# Designing a minibinder for the lysine-rich face of a thioredoxin-dependent peroxiredoxin

## The chemical problem

The target is a thioredoxin-dependent peroxiredoxin from *Streptomyces ipomoeae*, one of a family of enzymes that use a reactive cysteine to break down peroxides. The site is hard because it is mixed: positive charges stand beside nonpolar and aromatic patches, with polar backbone groups exposed between them. A binder must satisfy all three in close quarters.

Target sequence: MSERLQPGDVAPAFTLPDADGNEVSLSDHKGRKVIVYFYPAALTPGCTKQACDFTDNLDLLAGAGYDVIGISPDTPEKLAKFREKESLKVTLLGDPDKQVLDAYGAFGEKKNYGKTYMGVIRSTIVVDEEGKVERALYNVRATGHVAKIIKDLGI

Starting binder, 66 residues: DEEEEEEIDELFDNAFSFENFREFFERFFRNFPRRTIRRFLRFLRRFARTGDSRRFRRFLRFLLRR

Backbone model:
């Protein structure tokens, strides 16, 4: 049973492969803030909206001091297809064993239309320059989320 | 409505995180008549082939609206 993160928690460490198979670690981003977001699956409608929105705002976010990492249970091969098809620039990492998803509280029981299943909880965790959780947002919407987080961060 | 569409998108997106999303939907809808489930899976296969989820999502919405 994974617990949700709270502001002030130490963000769980990870090292995961990107779309090219290169390992990327959370610690590579020390000294900058990082928006770490979790989504169910590449090449699906909601996840495409979210990734495209982050891509469209990546320069704005970088200028404000934020790196962006998206994490899903997809393989690097599927992430590479996603990146190519949608012309994505946001960093996408694969967590096929769902260990990082679980550690961040982004995998668990979901209820849709009265039926329950274990699934990815669409989440956004803002990690500060020292690796501490600054914000933890769970059950976020795919549509309009990026604009909302930019507004909430004061950018 | 927009919240209903997000719930459908969320279910749809999560189904594709499973290795066998056909099995996921068969289990999810096991209380429905098999004819209905087979029709649903035909719409899913059409989506996989064409990239157009409109029929699949419309049928999902029809089945789940209450």
């Amino acid at each position: 049973m994974s617990e949700r993160l709270q502001p002030g928690d130490v963000a769980p460490a990870f090292t995961l492969p990107d779309a090219d198979g290169n390992e990327v670690s959370l610690s590579d981003h020390k000294g900058r803030k990082v928006i770490v977001y979790f989504y169910p699956a590449a090449l699906t409608p909601g996840c495409t909206k979210q990734a495209c929105d982050f891509t469209d705002n990546l320069d704005l976010l970088a200028g404000a001091g934020y790196d962006v990492i998206g994490i899903s249970p997809d393989t690097p091969e599927k992430l590479a297809k996603f990146r190519e098809k949608e012309s994505l620039k946001v960093t996408l990492l694969g967590d096929p064993d769902k260990q990082v998803l679980d550690a961040y509280g982004a995998f668990g029981e979901k209820k849709n239309y009265g039926k329950t299943y274990m699934g990815v909880i669409r989440s956004t965790i803002v990690v500060d320059e020292e690796g501490k959780v600054e914000r933890a947002l769970y059950n976020v919407r795919a549509t309009g989320h990026v604009a909302k987080i930019i507004k909430d961060l004061g950018i | 409505d927009e919240e209903e569409e997000e719930e459908i998108d969320e279910l749809f997106d999560n189904a594709f995180s499973f290795e066998n999303f056909r099995e996921f939907f068969e289990r999810f809808f096991r209380n429905f008549p098999r004819r209905t489930i087979r029709r649903f899976l035909r719409f899913l296969r059409r989506f996989a082939r064409t990239g157009d989820s409109r029929r699949f999502r419309r049928f999902l919405r029809f089945l789940l609206r209450r």

On the target, the positive charges include K49, K78, K81, K85, K110, K115, R122 and R141. The nonpolar and aromatic surface includes P40, L43, P45, Y113 and Y117. The starting binder has an acidic first helix, followed by segments rich in phenylalanine and arginine. Its modelled complex had no reliable placement. Structures and outcomes alike are computed here, and no experiment has tested them.

## Helix 1 over Y113 and the P40–C47 segment

The first design carried I8E, in helix 1 of the binder. With no dependable starting pose, no contact could be assigned to I8. Predicted affinity rose, and I8E was carried forward. The backbone of E8 now hydrogen-bonded to the target's Y113. The side chain itself showed no contact, so the contacts don't explain the gain; a negative charge may simply suit such a positively charged site.

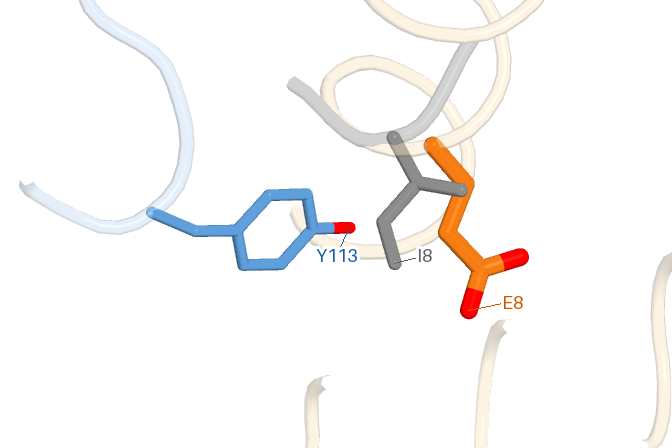
Close-up of I8E, with the old side chain in gray, the new one in orange and the target's Y113 in blue. These views use one predicted model apiece and draw its polar contacts as dashes; some don't hold up in repeat predictions, and the text doesn't count them.

Next came D13M, also in helix 1. In the parent sequence, D13 formed a salt bridge with the target's R122, hydrogen-bonded to T44 and to the backbone of G46 and C47, and packed against P40, T44 and C47. Predicted affinity fell sharply, and the parent sequence stood. The model no longer gave a trustworthy pose. Methionine has no charge to offer R122, which probably accounts for much of the loss.

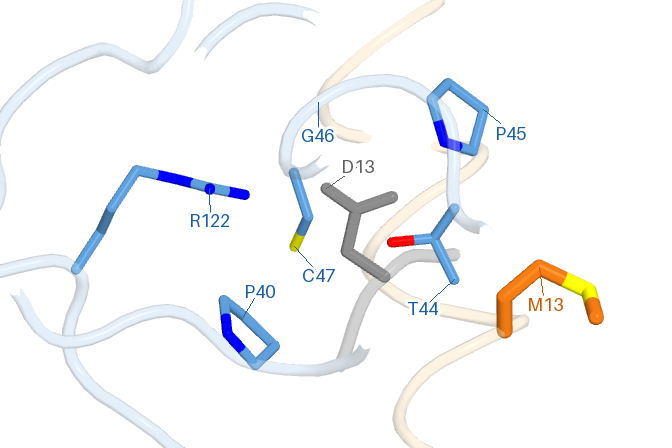
D13M laid onto the earlier design's pose, with the target's P40, T44, P45, G46, C47 and R122.

## Helix 2 and the loop before it

The substitution F24V fell in helix 2, where the binder's F24 packed against the target's Y117. Computed binding went down, so F24 was kept. The variant had no reliable pose, leaving no new contacts to read. Valine is smaller and lacks an aromatic ring, so it likely covers Y117 less well.

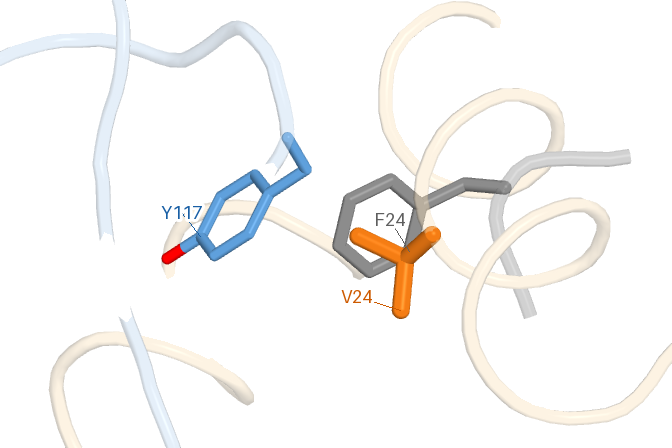
Close-up of F24V beside the target's Y117.

S17E changed the loop between helices 1 and 2, where the binder's S17 lay against the target's P40. Predicted affinity dropped, and the parent sequence was retained. Here too the model lost its confident placement. A larger, charged side chain may be a poor neighbor for a nonpolar proline.

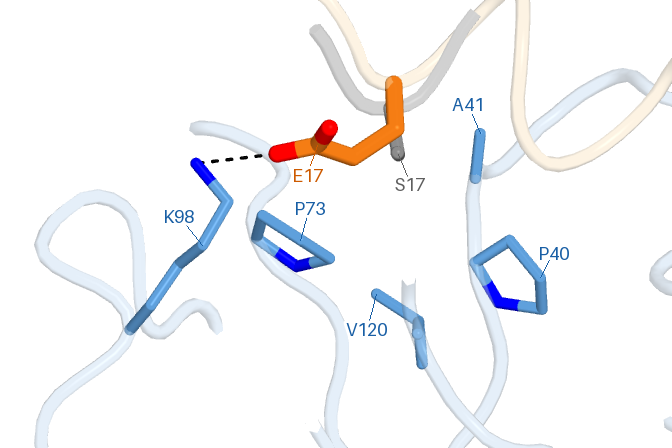
Close-up of S17E with the target's P40, A41, P73, K98 and V120.

## Helix 1 along the strand residues

E7Q returned to helix 1. The binder's E7 packed against the target's N112 and Y113 and hydrogen-bonded to the backbone of Y113. Computed binding stayed about level, and the substitution was not carried forward. Q7 kept only the packing on Y113. Glutamine is close to glutamate in size but uncharged, so a negative charge seems to matter little at this position.

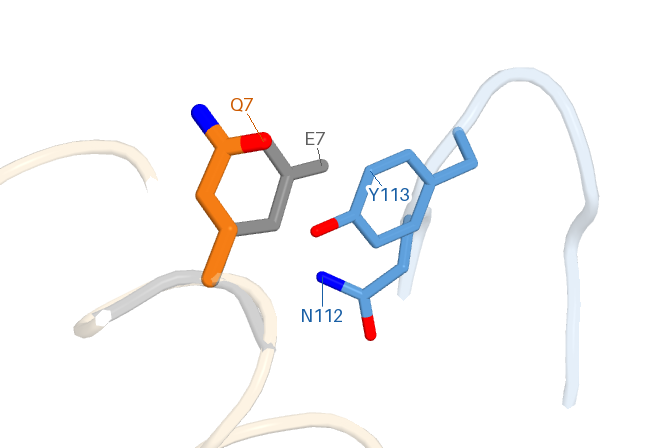
Close-up of E7Q with the target's N112 and Y113.

D13L put a branched nonpolar side chain where the binder's D13 held its salt bridge to the target's R122 and its hydrogen bonds around T44, G46 and C47. Predicted affinity fell steeply, leaving D13 in place. No confident pose survived. Like methionine, leucine can supply neither the charge nor the hydrogen bonds.

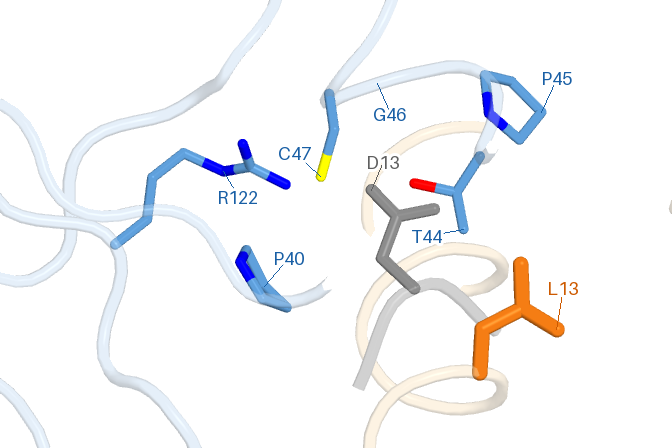
Close-up of D13L with the target's P40, T44, P45, G46, C47 and R122.

N14L altered the neighboring residue. The binder's N14 packed against the target's P40, K110, Y117 and G119, and its side chain hydrogen-bonded to the backbone of V120. Computed binding went down, and N14 stayed. The pose became unreliable. Leucine cannot make that hydrogen bond, which is the likeliest reason.

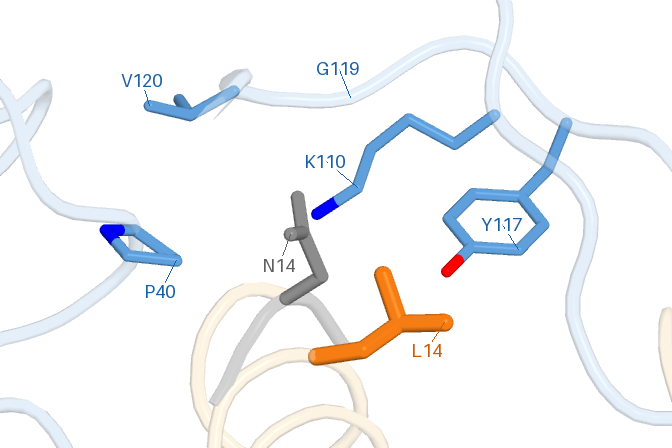
Close-up of N14L with the target's P40, K110, Y117, G119 and V120.

## Helix 2 beside K115, T116 and Y117

F28L shortened a large side chain in helix 2. The binder's F28 packed against the target's K115 and Y117, and its backbone hydrogen-bonded to K115. Predicted affinity barely moved, and the parent sequence was kept. L28 still packed on both residues, though the backbone bond disappeared. F29 gained contact with K115, while E8 and L11 lost theirs with Y113. Leucine is still nonpolar and fairly bulky, which may be enough here.

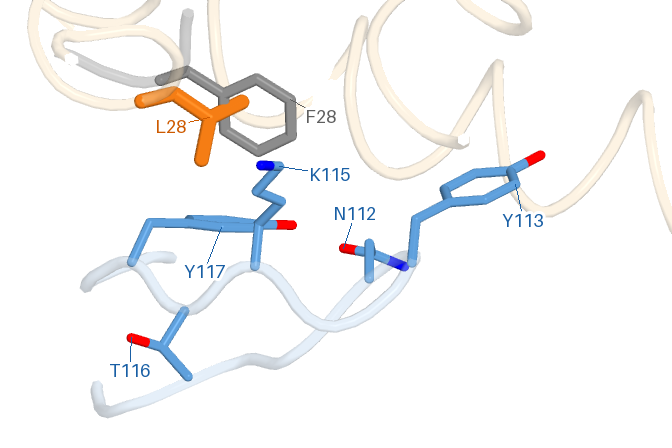
Close-up of F28L with the target's N112, Y113, K115, T116 and Y117.

The next design combined E23Y, in helix 2, with G51E, in helix 4. Neither of the original binder residues had a steady contact with the target. Computed binding rose, and both substitutions were carried forward. Y23 hydrogen-bonded to the backbone of the target's T116, while E51 touched nothing steadily. Tyrosine offers both a ring and a polar group, a plausible advantage, but the pair was never separated and neither change can be credited alone.

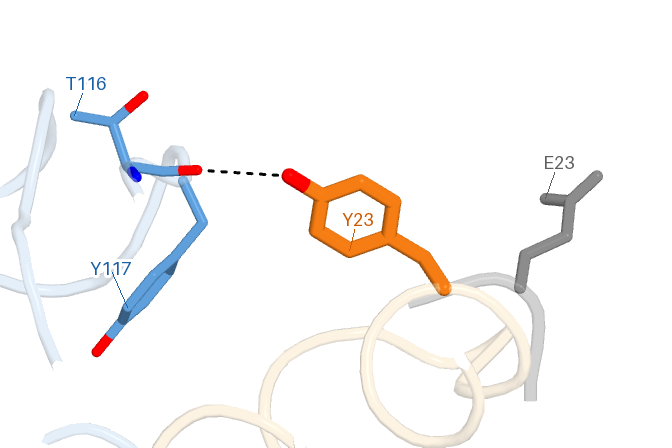
Close-up of E23Y with the target's T116 and Y117.

## Helix 1 again, from R122 to Y113

D13E kept the negative charge at position 13 but lengthened the side chain. In the new parent sequence, D13 still bridged to the target's R122 and bonded with T44, G46 and C47. Predicted affinity fell, and D13 was retained. E13 reproduced nearly all of these contacts, but E7 lost its bond to the backbone of Y113, and D9 and E10 lost salt bridges to K49 and R122. The extra length may disturb neighboring contacts even though the charge is right.

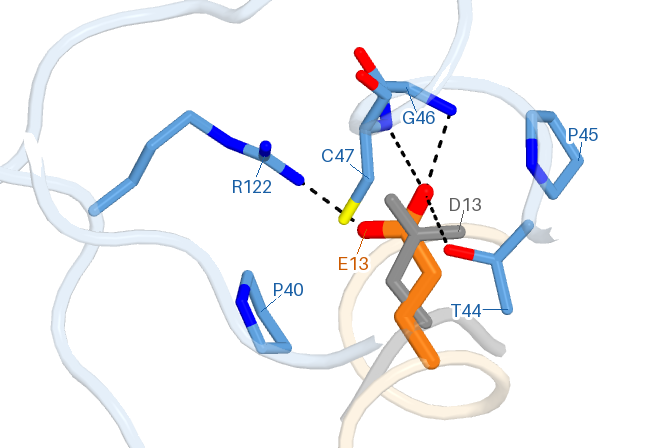
Close-up of D13E with the target's P40, T44, P45, G46, C47 and R122.

Another design paired E4H with L11Y, both in helix 1. The binder's E4 made only marginal contact with the target's Y113, whereas L11 packed against N112, Y113 and Y117. Computed binding went down by a large margin, and neither change was kept. The pose was no longer dependable. Tyrosine is bulkier and more polar than leucine, which may not suit the space L11 fills, but the effect of E4H cannot be separated from it.

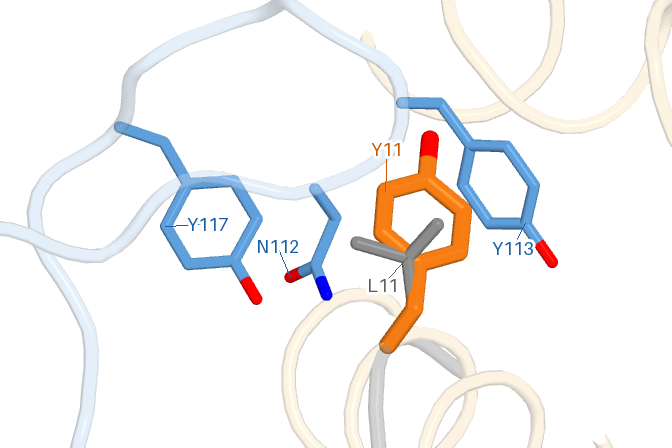
Close-up of L11Y with the target's N112, Y113 and Y117.

## The aromatic patch and the loop near K85 and E86

F28V tried a still smaller side chain where the binder's F28 packed against the target's K115 and Y117. Predicted affinity declined, and F28 remained. V28 packed only on Y113, and the backbone of R27 lost its hydrogen bond to K115. Valine is smaller than either phenylalanine or leucine and probably covers too little surface.

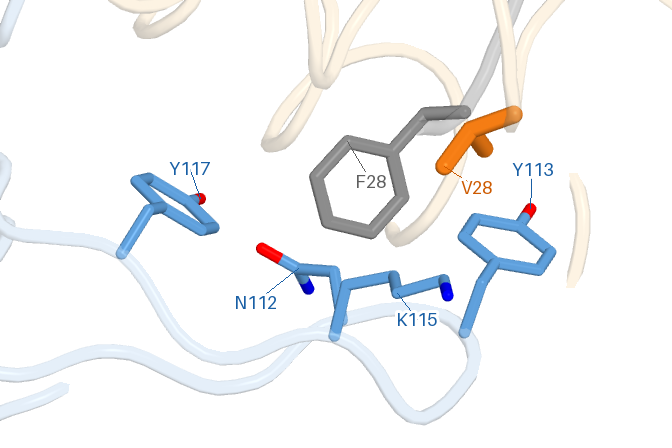
Close-up of F28V with the target's N112, Y113, K115 and Y117.

F24W and F47H were then made together. The binder's F24 packed against the target's Y117, and F47, in the loop between helices 3 and 4, against L43 and K85. Computed binding went up, and both were carried forward. W24 still packed on Y117. H47 hydrogen-bonded to E86, although R46 lost its salt bridge with that residue. A larger ring on Y117 and a polar group near E86 are both reasonable explanations, but this design cannot divide the credit.

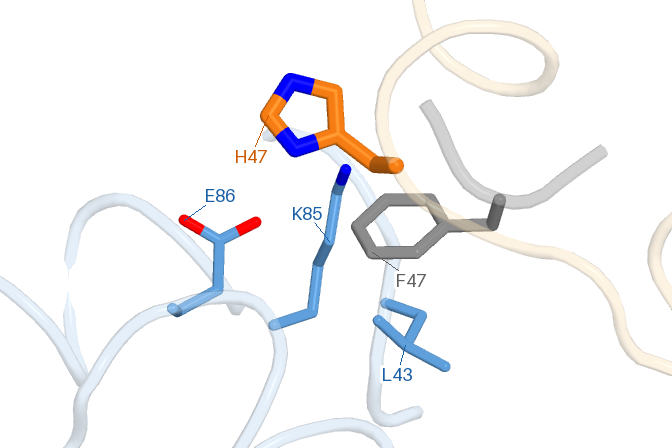
Close-up of F47H with the target's L43, K85 and E86.

## The ends of the interface and its center

E6Y changed the start of helix 1. The binder's E6 packed against and formed a salt bridge with the target's R141, and it hydrogen-bonded to T143 and the backbone of A142. Predicted affinity fell drastically, and E6 was kept. Y6 retained only the packing on R141, and E10 lost its packing on K110. Tyrosine lacks the negative charge that answers R141, a likely cause.

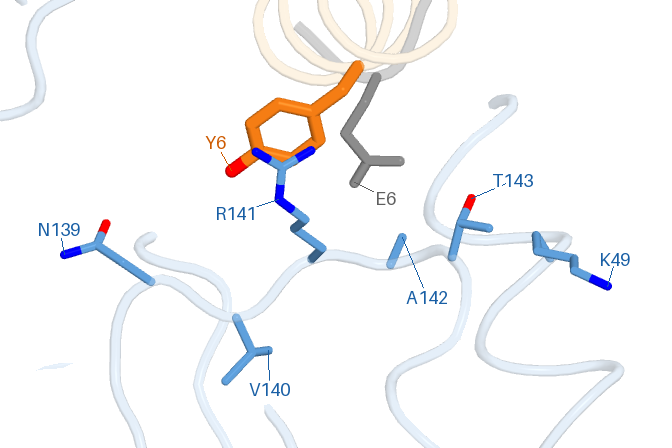
Close-up of E6Y with the target's K49, N139, V140, R141, A142 and T143.

H47Q revisited the loop, where the binder's H47 hydrogen-bonded to the target's E86. Computed binding improved again, and Q47 joined the parent sequence. The bond to E86 persisted, so it does not explain the gain. E7 also packed on N112, and the backbone of R49 hydrogen-bonded to K81. An uncharged polar chain without a ring may fit this loop more easily.

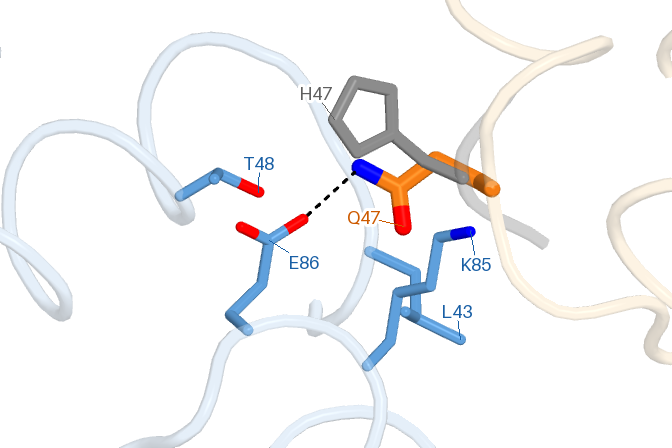
Close-up of H47Q with the target's L43, T48, K85 and E86.

D13E was also made alongside R66Q, at the binder's C-terminal end. D13 held its usual contacts with the target's R122, T44, G46 and C47, while R66 had no steady contact. Predicted affinity fell heavily, and the parent sequence stood. E13 kept the salt bridge but lost the bond to the backbone of C47, and E7 lost its contacts with N112 and Y113. The extra length is again a likely problem, though R66Q could have contributed.

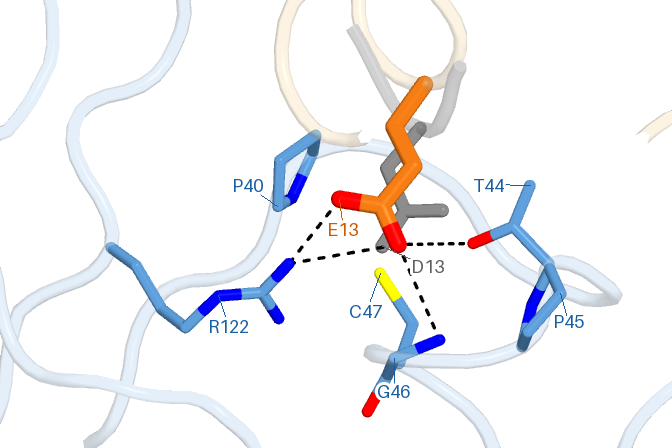
Close-up of D13E with the target's P40, T44, P45, G46, C47 and R122.

## The assembled interface

The best design overall carries I8E, E23Y, F24W, F47Q and G51E. Its predicted affinity is far above that of the starting binder, and its modelled interface is confident.

Final binder: DEEEEEEEDELFDNAFSFENFRYWFERFFRNFPRRTIRRFLRFLRRQARTEDSRRFRRFLRFLLRR

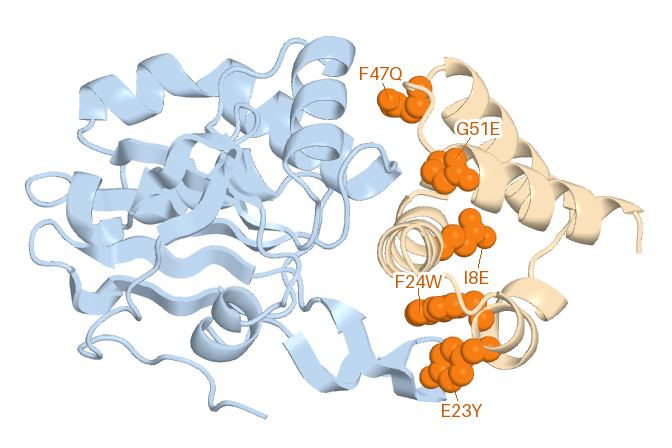
The whole final complex, with the target in pale blue, the binder in pale orange and the side chains that differ from the start as orange spheres.

## What this target wants from a binder

The predictions favor a first helix that meets the target's positive charges with precisely sized acids. Position 13 is the most demanding: aspartate suits R122 and the T44–C47 segment, nonpolar replacements did very badly, and glutamate lost ground both times it was tried, once alongside another change. Position 6 also favors an acid, facing R141. Position 14 favors asparagine, which can bond to the backbone of V120, over leucine. Position 7 is more forgiving, since glutamine did about as well as glutamate.

Helix 2 should cover K115 and Y117 with bulky nonpolar side chains. At position 28, phenylalanine and leucine were comparable and valine was worse. At position 24, an aromatic ring is favored over valine; tryptophan looks promising, but it arrived together with F47H. Tyrosine at position 23 is similarly promising and similarly unproven alone.

In the loop near E86, position 47 favors glutamine over histidine. Serine is preferred to glutamate at position 17, beside P40. Leucine at position 11 looks worth keeping, although its replacement was tested only together with E4H. Above all, avoid trading the acids at positions 6 and 13 for uncharged side chains, or trimming the bulk that covers Y117.